Editing a nanobody against a BON domain protein

Our target is a BON domain-containing protein from the Rhizobium/Agrobacterium group, or possibly one domain of it: MVFKAATFHGIAPTIESENAMRSALECEVANALAVAGGLDASDVTVTAVGQEIRLAGTVATSDEVRRASAVAEAMPGVRLVRNRILVG

Our starting binder is a nanobody of 113 residues: QVQLVESGGGLVQPGRSLRLSCAASGYILDISRTAWYRQAPGKQRELVASILASDRTEYADSVKGRFTISRDNGKNTVYLQMNSLKPEDTAVYYCNVDEDEYWGQGTQVTVSS

Modelled complex:
């Protein structure tokens, strides 16, 4: 009889689903930044806290700082972008 | 330091227009979400309009079609054009950046006969 497996699975999935969703959103935003024209995102860090995206690191120009925000804002599931990228 | 200075409030008759300005020190307005909130006496603060770095905008249903948010990146200033004002629009209007990060001191708008 294998019916007891369902109870075992009910405890873990909620936490894993939240962490997986945050990981997926971070990856989607990071990928979008990596392929965006006019932006060198190699020194940009992306962190998701819920539906909020936090950007940090450095880019070469102030236009690139703005572009990083615009790219992140366009991603599905992003509610707010906090941009703390420096021009370096 | 980020500083936000609101201006343009005042006393006007119903049906008239006002334009609010939020001038920021620095360059964070075009990389951030800037929003106008308002708070009437005895009521909770409510979102009126917001503009994102991408220029995407959002409006409260009560002001849609009457108010327009815009940004002048050369002046690092966000505006709220308020047309067809009603007594119900009476409130202190606050400029805000990044939701819980930076707030201005507010500017009073009073719509009364």
């Amino acid at each position: 009889m294998v019916f007891k497996a369902a109870t075992f699975h009910g405890i873990a999935p909620t936490i894993e689903s939240e962490n997986a969703m945050r990981s997926a959103l971070e990856c989607e935003v990071a990928n979008a930044l990596a392929v965006a024209g006019g932006l060198d995102a190699s020194d940009v860090t992306v962190t998701a806290v819920g539906q909020e995206i936090r950007l940090a690191g450095t880019v070469a120009t102030s236009d690139e700082v703005r572009r990083a925000s615009a790219v992140a804002e366009a991603m599905p599931g992003v509610r707010l972008v906090r941009n703390r990228i420096l021009v370096g | 330091q980020v500083q936000l200075v609101e201006s343009g409030g005042g006393l006007v008759q119903p049906g008239r227009s006002l334009r609010l300005s939020c001038a920021a020190s620095g360059y964070i307005l075009d990389i951030s979400r800037t929003a106008w909130y308002r708070q009437a006496p005895g009521k909770q603060r409510e979102l009126v309009a917001s503009i994102l770095a991408s220029d995407r905008t959002e409006y409260a249903d009560s002001v849609k079609g009457r108010f327009t948010i815009s940004r002048d990146n050369g002046k690092n200033t966000v505006y709220l054009q308020m047309n067809s004002l009603k007594p119900e629009d009476t409130a202190v209007y606050y400029c805000n950046v990044d939701e819980d990060e930076y707030w201005g001191q507010g500017t009073q708008v009073t719509v009364s006969s």

The site has two parts. On one side, the target offers a helical surface with S62, V65, R66, S69, A70 and E73, which faces the binder's CDR1 and CDR2 loops. On the other, a stretch from R79 to R84, largely strand, presents L80 among several arginines and mainly faces CDR3, which starts out with the acidic run D98, E99, D100 and E101. Numbering is sequential along each chain and follows no antibody scheme.

None of these binders has been made or tested, so every structure and every effect on binding is a prediction. Each trial edits the best design so far, and the edited residues are always the binder's.

We begin with I31T/S54D. I31 lies against the target's V65, R66 and N83 and has a backbone hydrogen bond to S69, while S54 touches A70 and hydrogen bonds to E73. The pair is predicted to be very damaging. No reliable pose emerges, though an aspartate beside the acidic E73 could plausibly be repelled.

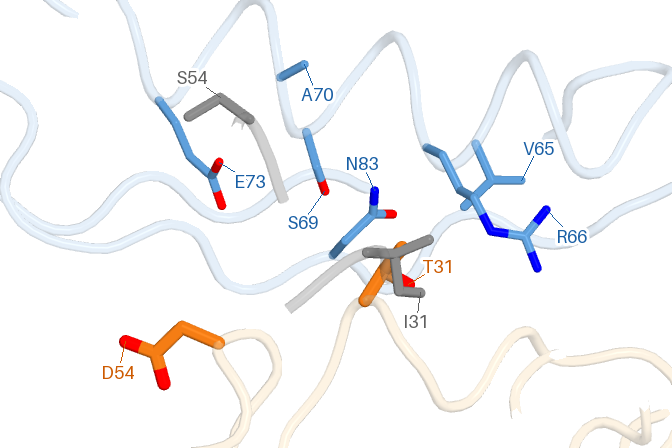
I31T/S54D near the target's V65, R66, S69 and E73, with old side chains gray, new ones orange and target residues blue. Throughout, dashed lines are the polar contacts of just the one model drawn; the discussion ignores those that don't recur across predictions.

Next is A53N alone. The alanine sits against the target's S69 and makes backbone hydrogen bonds with R66 and E73. Predicted affinity decreases, and the binder's placement becomes uncertain. A backbone this close to the helix may leave little room for a longer side chain.

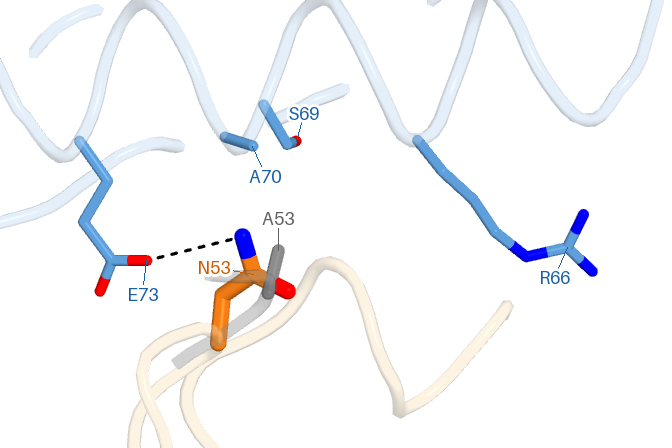
A53N beside the target's R66, S69, A70 and E73.

With D30Q/E99L, we remove two acids. D30 contacts the target's R66, and E99 forms a salt bridge with R79 while touching L80. This is a far poorer predicted binder, and without a dependable pose, contacts cannot tell us why.

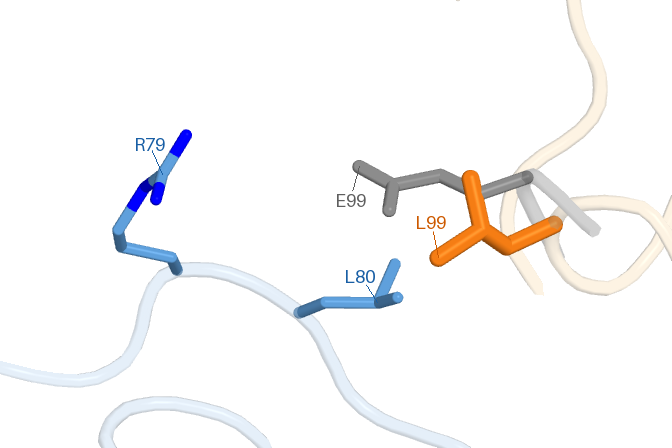
E99L with the target's R79 and L80.

Still working from the starting design, we try D30F/D98N. D30 has a backbone hydrogen bond to the target's R66, and D98 has one to R82, plus a salt bridge with R84. Predicted affinity increases greatly, making this the best design so far. F30 rests against R66 without the hydrogen bond, and N98 keeps its bond to R82 while trading the salt bridge for contact with L80. An aromatic ring is a good partner for arginine, and CDR3 may benefit from less crowded negative charge, but we cannot divide the credit.

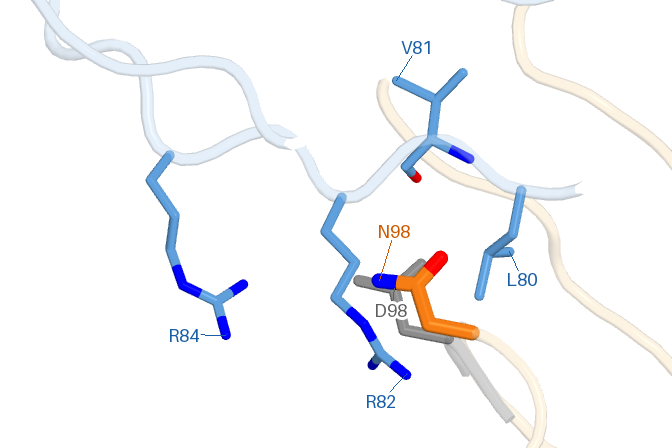
D98N alongside the target's L80, V81, R82 and R84.

From there, D55S/N98D changes D55, which pairs with the target's R66, and N98, which contacts L80 and R82. It is predicted to diminish binding sharply. S55 holds R66 by a hydrogen bond only, and D98 regains the salt bridge with R84. The cost could come from the lost charge at 55, the restored charge at 98, or both.

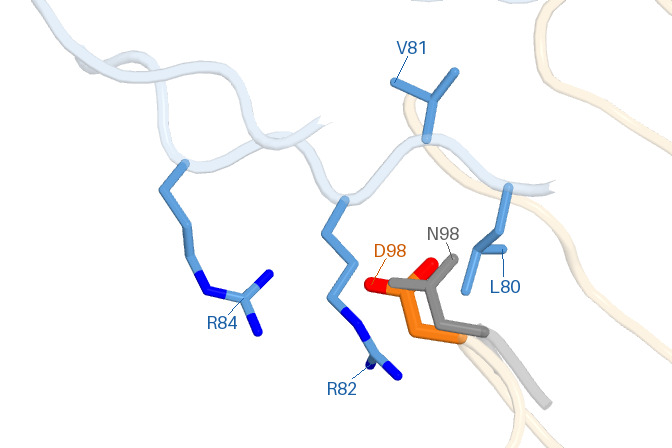
N98D alongside the target's L80, V81, R82 and R84.

Now consider I31T/L52R. I31 touches the target's V65, R66 and S69, and L52 leans on E73. The result is a poorer predicted binder. Both new residues keep the same partners, and R52 forms no salt bridge with E73. Threonine may cover V65 less well, or the arginine may bring a charge that goes uncompensated.

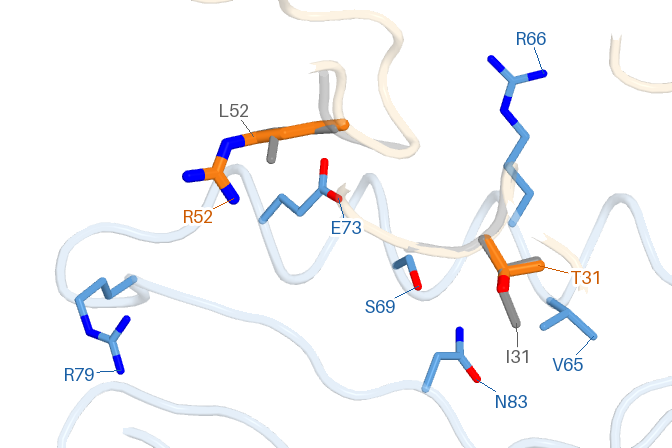
I31T/L52R with target residues including V65, R66, S69 and E73.

I31M/R33Q replaces that same isoleucine on the helix, along with R33, which lies against the target's L80. Predicted affinity falls a long way. M31 retains V65 and S69 but loses R66, and Q33 still reaches L80. Such modest contact changes do not explain so large a drop.

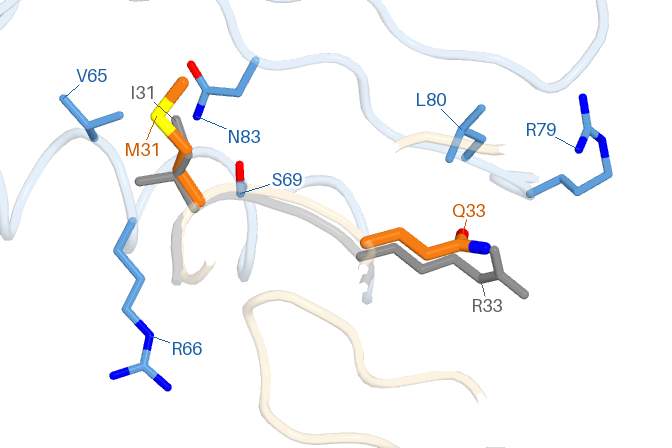
I31M/R33Q with target residues including V65, R66, S69 and L80.

In F30W/L52H, we edit the ring on the target's R66 and the leucine on E73. The combination is predicted to be highly damaging, and the complex cannot be modelled with confidence. Tryptophan may be too bulky, although the histidine could equally be responsible.

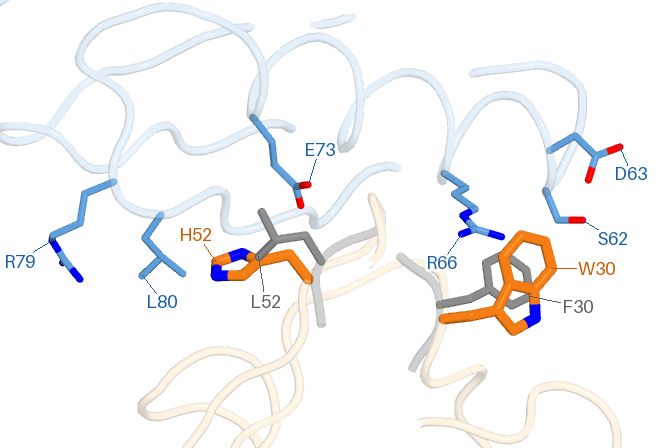
F30W/L52H with target residues including S62, R66 and E73.

Our next trial is the single edit E99I, replacing the glutamate that pairs with the target's R79 and touches L80. It is predicted to boost binding, and we carry it forward. I99 lies along L80, V81 and R82, and its neighbor N98 gains a hydrogen bond to the backbone of the target's N83. The R79 salt bridge goes, as does one between the binder's E101 and R82. A close fit along this strand apparently outweighs those charge pairs. Leucine here was part of a poorer design earlier, but it came with D30Q and in a different background.

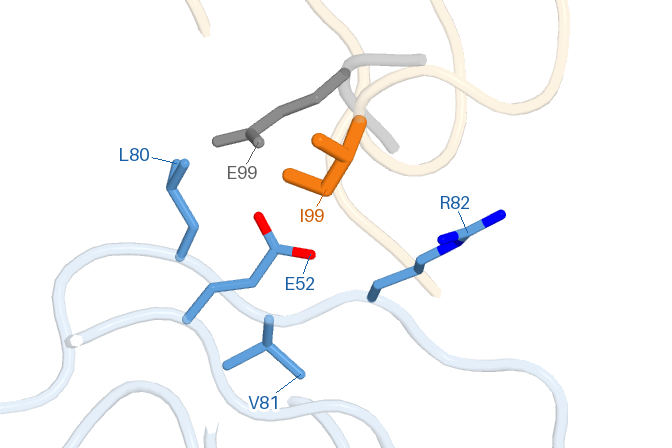
E99I, with the two designs superimposed, near the target's E52, L80, V81 and R82.

We then try R33L/S54N. R33 touches the target's L80, and S54 meets A70 and bonds to E73 through both backbone and side chain. Predicted affinity decreases steeply. L33 keeps L80, but N54 lacks the side-chain bond to E73, and the binder's N98 loses its hold on R82 and N83. This suggests that the small hydroxyl matters, though R33L may contribute.

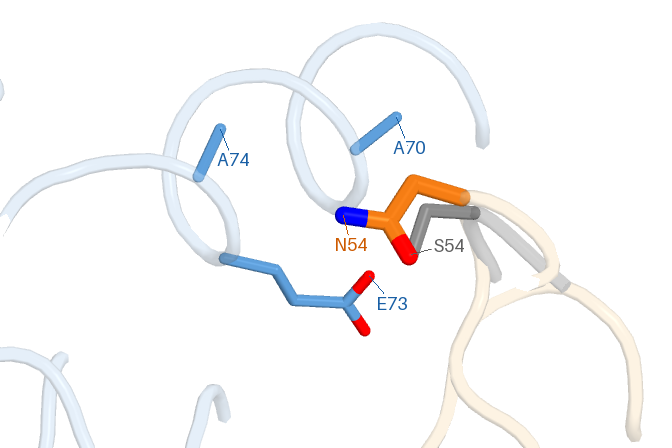
S54N beside the target's A70, E73 and A74.

I28T/R56G changes two residues that only graze the target, I28 at S62 and R56 at E73. It is predicted to be damaging. Neither replacement makes a lasting contact, and the binder's I99 loses touch with V81. The effect may be indirect, perhaps through glycine loosening CDR2.

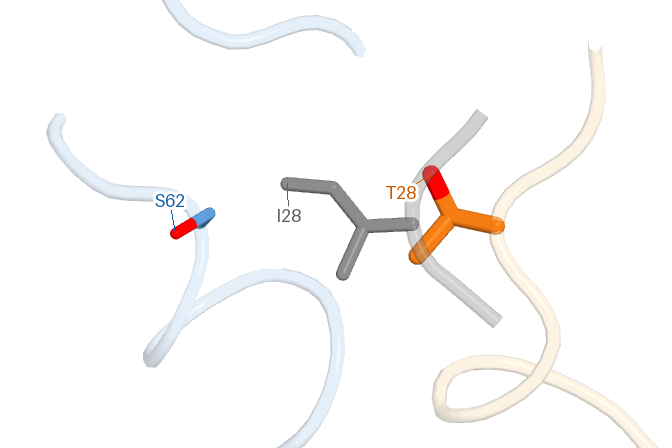
I28T near the target's S62.

In D55N/I99N, amides replace the acid paired with the target's R66 and the isoleucine along L80, V81 and R82. We get a poorer predicted binder. N55 scarcely reaches R66, while N99 keeps L80, loses V81, and hydrogen bonds to the target's E52 and R82. Those bonds seem not to repay the lost salt bridge and nonpolar contact.

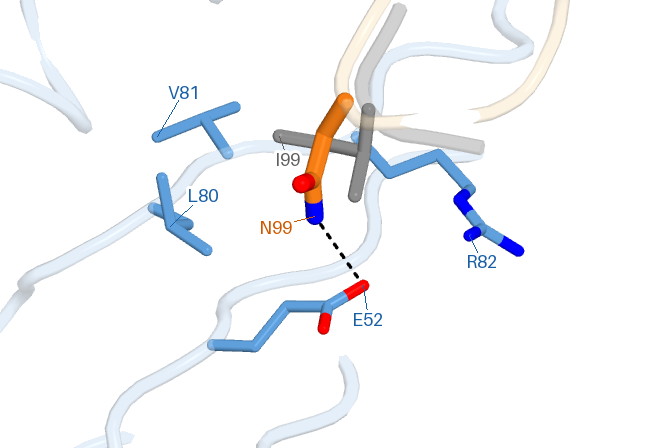
I99N among the target's E52, L80, V81 and R82.

I28M/I31Y takes us back to CDR1, where I28 brushes the target's S62 and I31 contacts V65, R66 and S69. This pair is predicted to be advantageous and joins the best design so far. Y31 gives up R66, keeps V65 and S69, and both touches and hydrogen bonds to S62. The binder's F30 also reaches S62, and its Y27 bonds to the backbone of N83. Since M28 has no stable contact, the tyrosine's reach and hydroxyl offer a plausible explanation, but neither edit is tried alone.

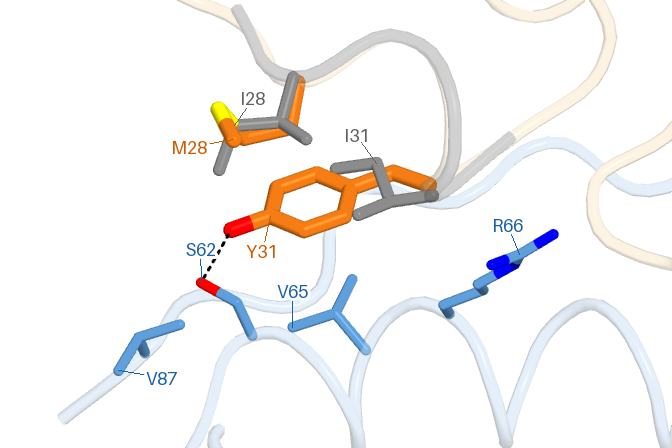
I28M/I31Y with the target's S62, V65, R66 and V87.

With N98D/I99E, we restore the original CDR3. N98 currently contacts the target's R82 and N83, and I99 spans L80 to R82. Predicted affinity decreases. Salt bridges return between D98 and R84, E99 and R79, and E101 and R82, but the N83 bond from position 98 and the V81 contact disappear. Again, fit along the strand appears to count for more than added charge.

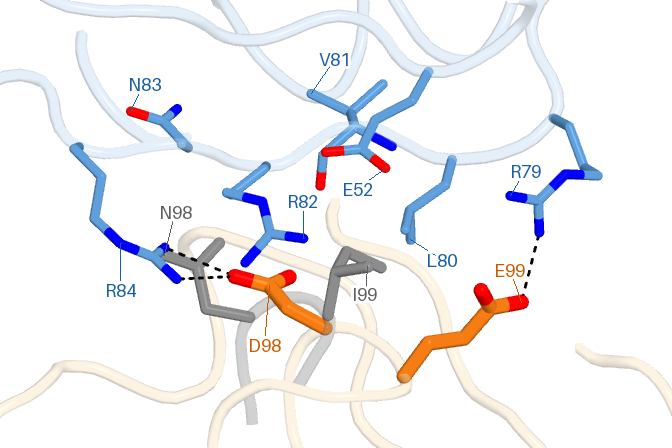
N98D/I99E with the target's E52 and R79 through R84.

F30D/Y31M replaces two rings, F30 on the target's S62 and R66, and Y31 on S62, V65 and S69. It is predicted to diminish binding greatly. D30 gains a salt bridge with R66, but the binder's A53 and D55 lose their bonds to that arginine. M31 lacks the hydrogen bond to S62, and Y27 lets go of N83. The new acid may compete with CDR2 for R66, on top of the loss of aromatic surface.

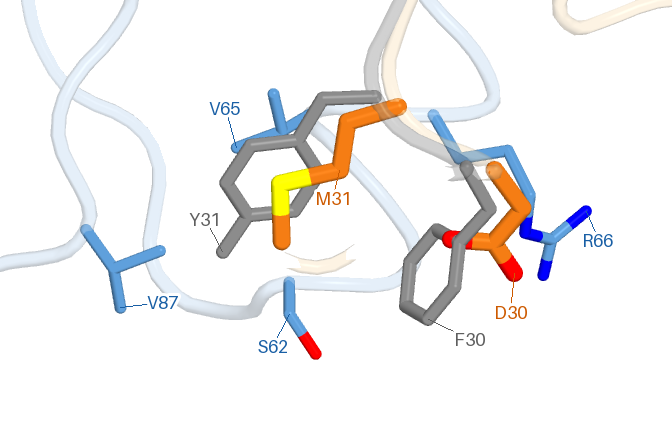
F30D/Y31M with the target's S62, V65, R66 and V87.

In A53T/R56P, we change the alanine whose backbone bonds to the target's R66 and E73, and the arginine at the fringe of E73. This is a much poorer predicted binder, with no trustworthy pose. A branched residue could crowd the helix, and proline could distort the loop.

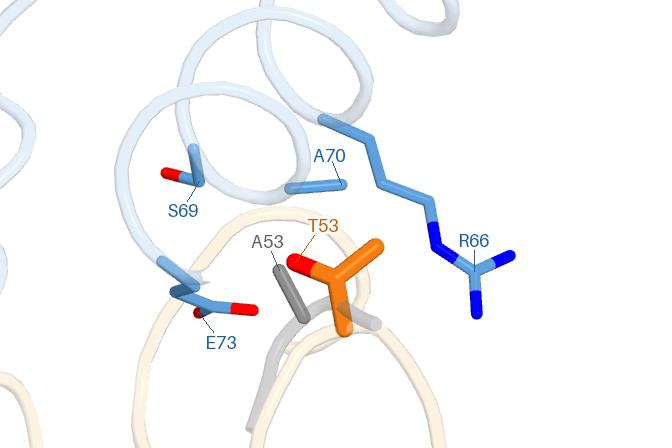
A53T, with the two designs superimposed, near the target's R66, S69, A70 and E73.

Y27D/L52G removes the tyrosine bonded to the target's N83 backbone and the leucine against E73. Predicted affinity drops heavily. The binder cannot be placed reliably, so we can only suspect that these larger side chains help to seat their loops.

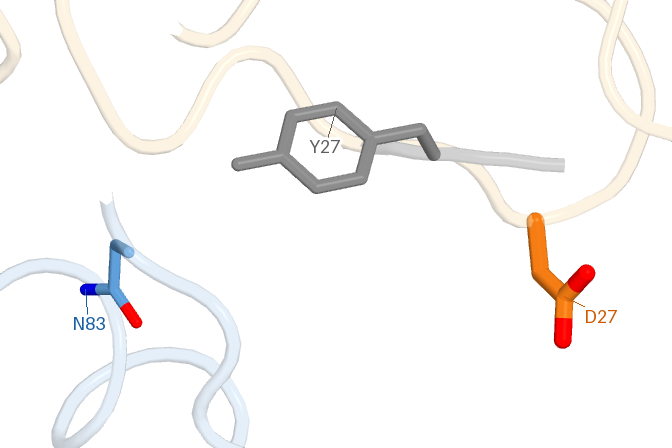
Y27D, with the two designs superimposed, near the target's N83.

N98D/E101Y moves a charge within CDR3. N98 contacts the target's R82 and N83, and E101 forms a salt bridge with R84. The change is predicted to be damaging. D98 shifts to L80 and R82, Y101 hydrogen bonds to R82, and the binder's I99 gains R84 while losing L80. The loop seems to settle differently along the strand, without the bond from 98 to N83 or the R84 salt bridge.

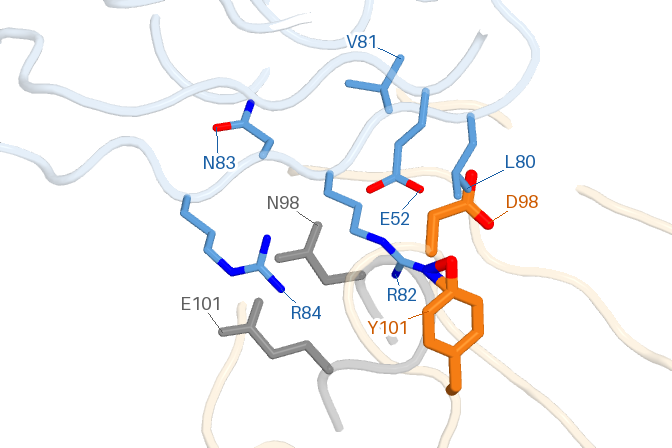
N98D/E101Y with the target's E52 and L80 through R84.

The best design overall therefore carries I28M/D30F/I31Y/D98N/E99I. It is a far better predicted binder than the start, with a confidently modelled interface, and this is its sequence: QVQLVESGGGLVQPGRSLRLSCAASGYMLFYSRTAWYRQAPGKQRELVASILASDRTEYADSVKGRFTISRDNGKNTVYLQMNSLKPEDTAVYYCNVNIDEYWGQGTQVTVSS

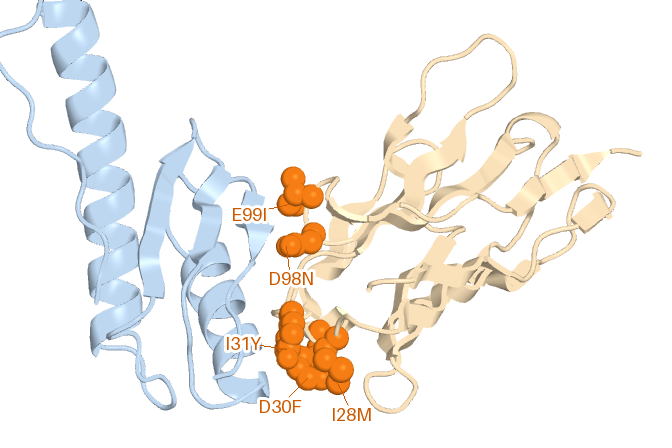
The whole final complex, with the target pale blue, the binder pale orange and the side chains that differ from the start as orange spheres.

So what does this target want from a binder? At the helix, the predictions favor aromatic residues in CDR1, with F30 against the target's S62 and R66, and Y31 covering V65 and bonding to S62. In CDR2 they favor what was there from the start: L52 against E73, a small A53 that lets the backbone approach, a hydroxyl at 54 for E73, and an acid at 55 for R66.

Along the strand, they favor a neutral amide at 98 and a branched nonpolar residue at 99, supported by Y27 at the target's N83, R33 at L80 and E101 at R84. Only positions 53 and 99 are probed by single edits, so the other preferences are less certain.

The predictions argue against enlarging 53, replacing the serine at 54, neutralizing 55, or returning acids to 30, 98 and 99. Although this surface is rich in arginine, they favor close fit and a few well-placed charges over pairing every arginine with an acid.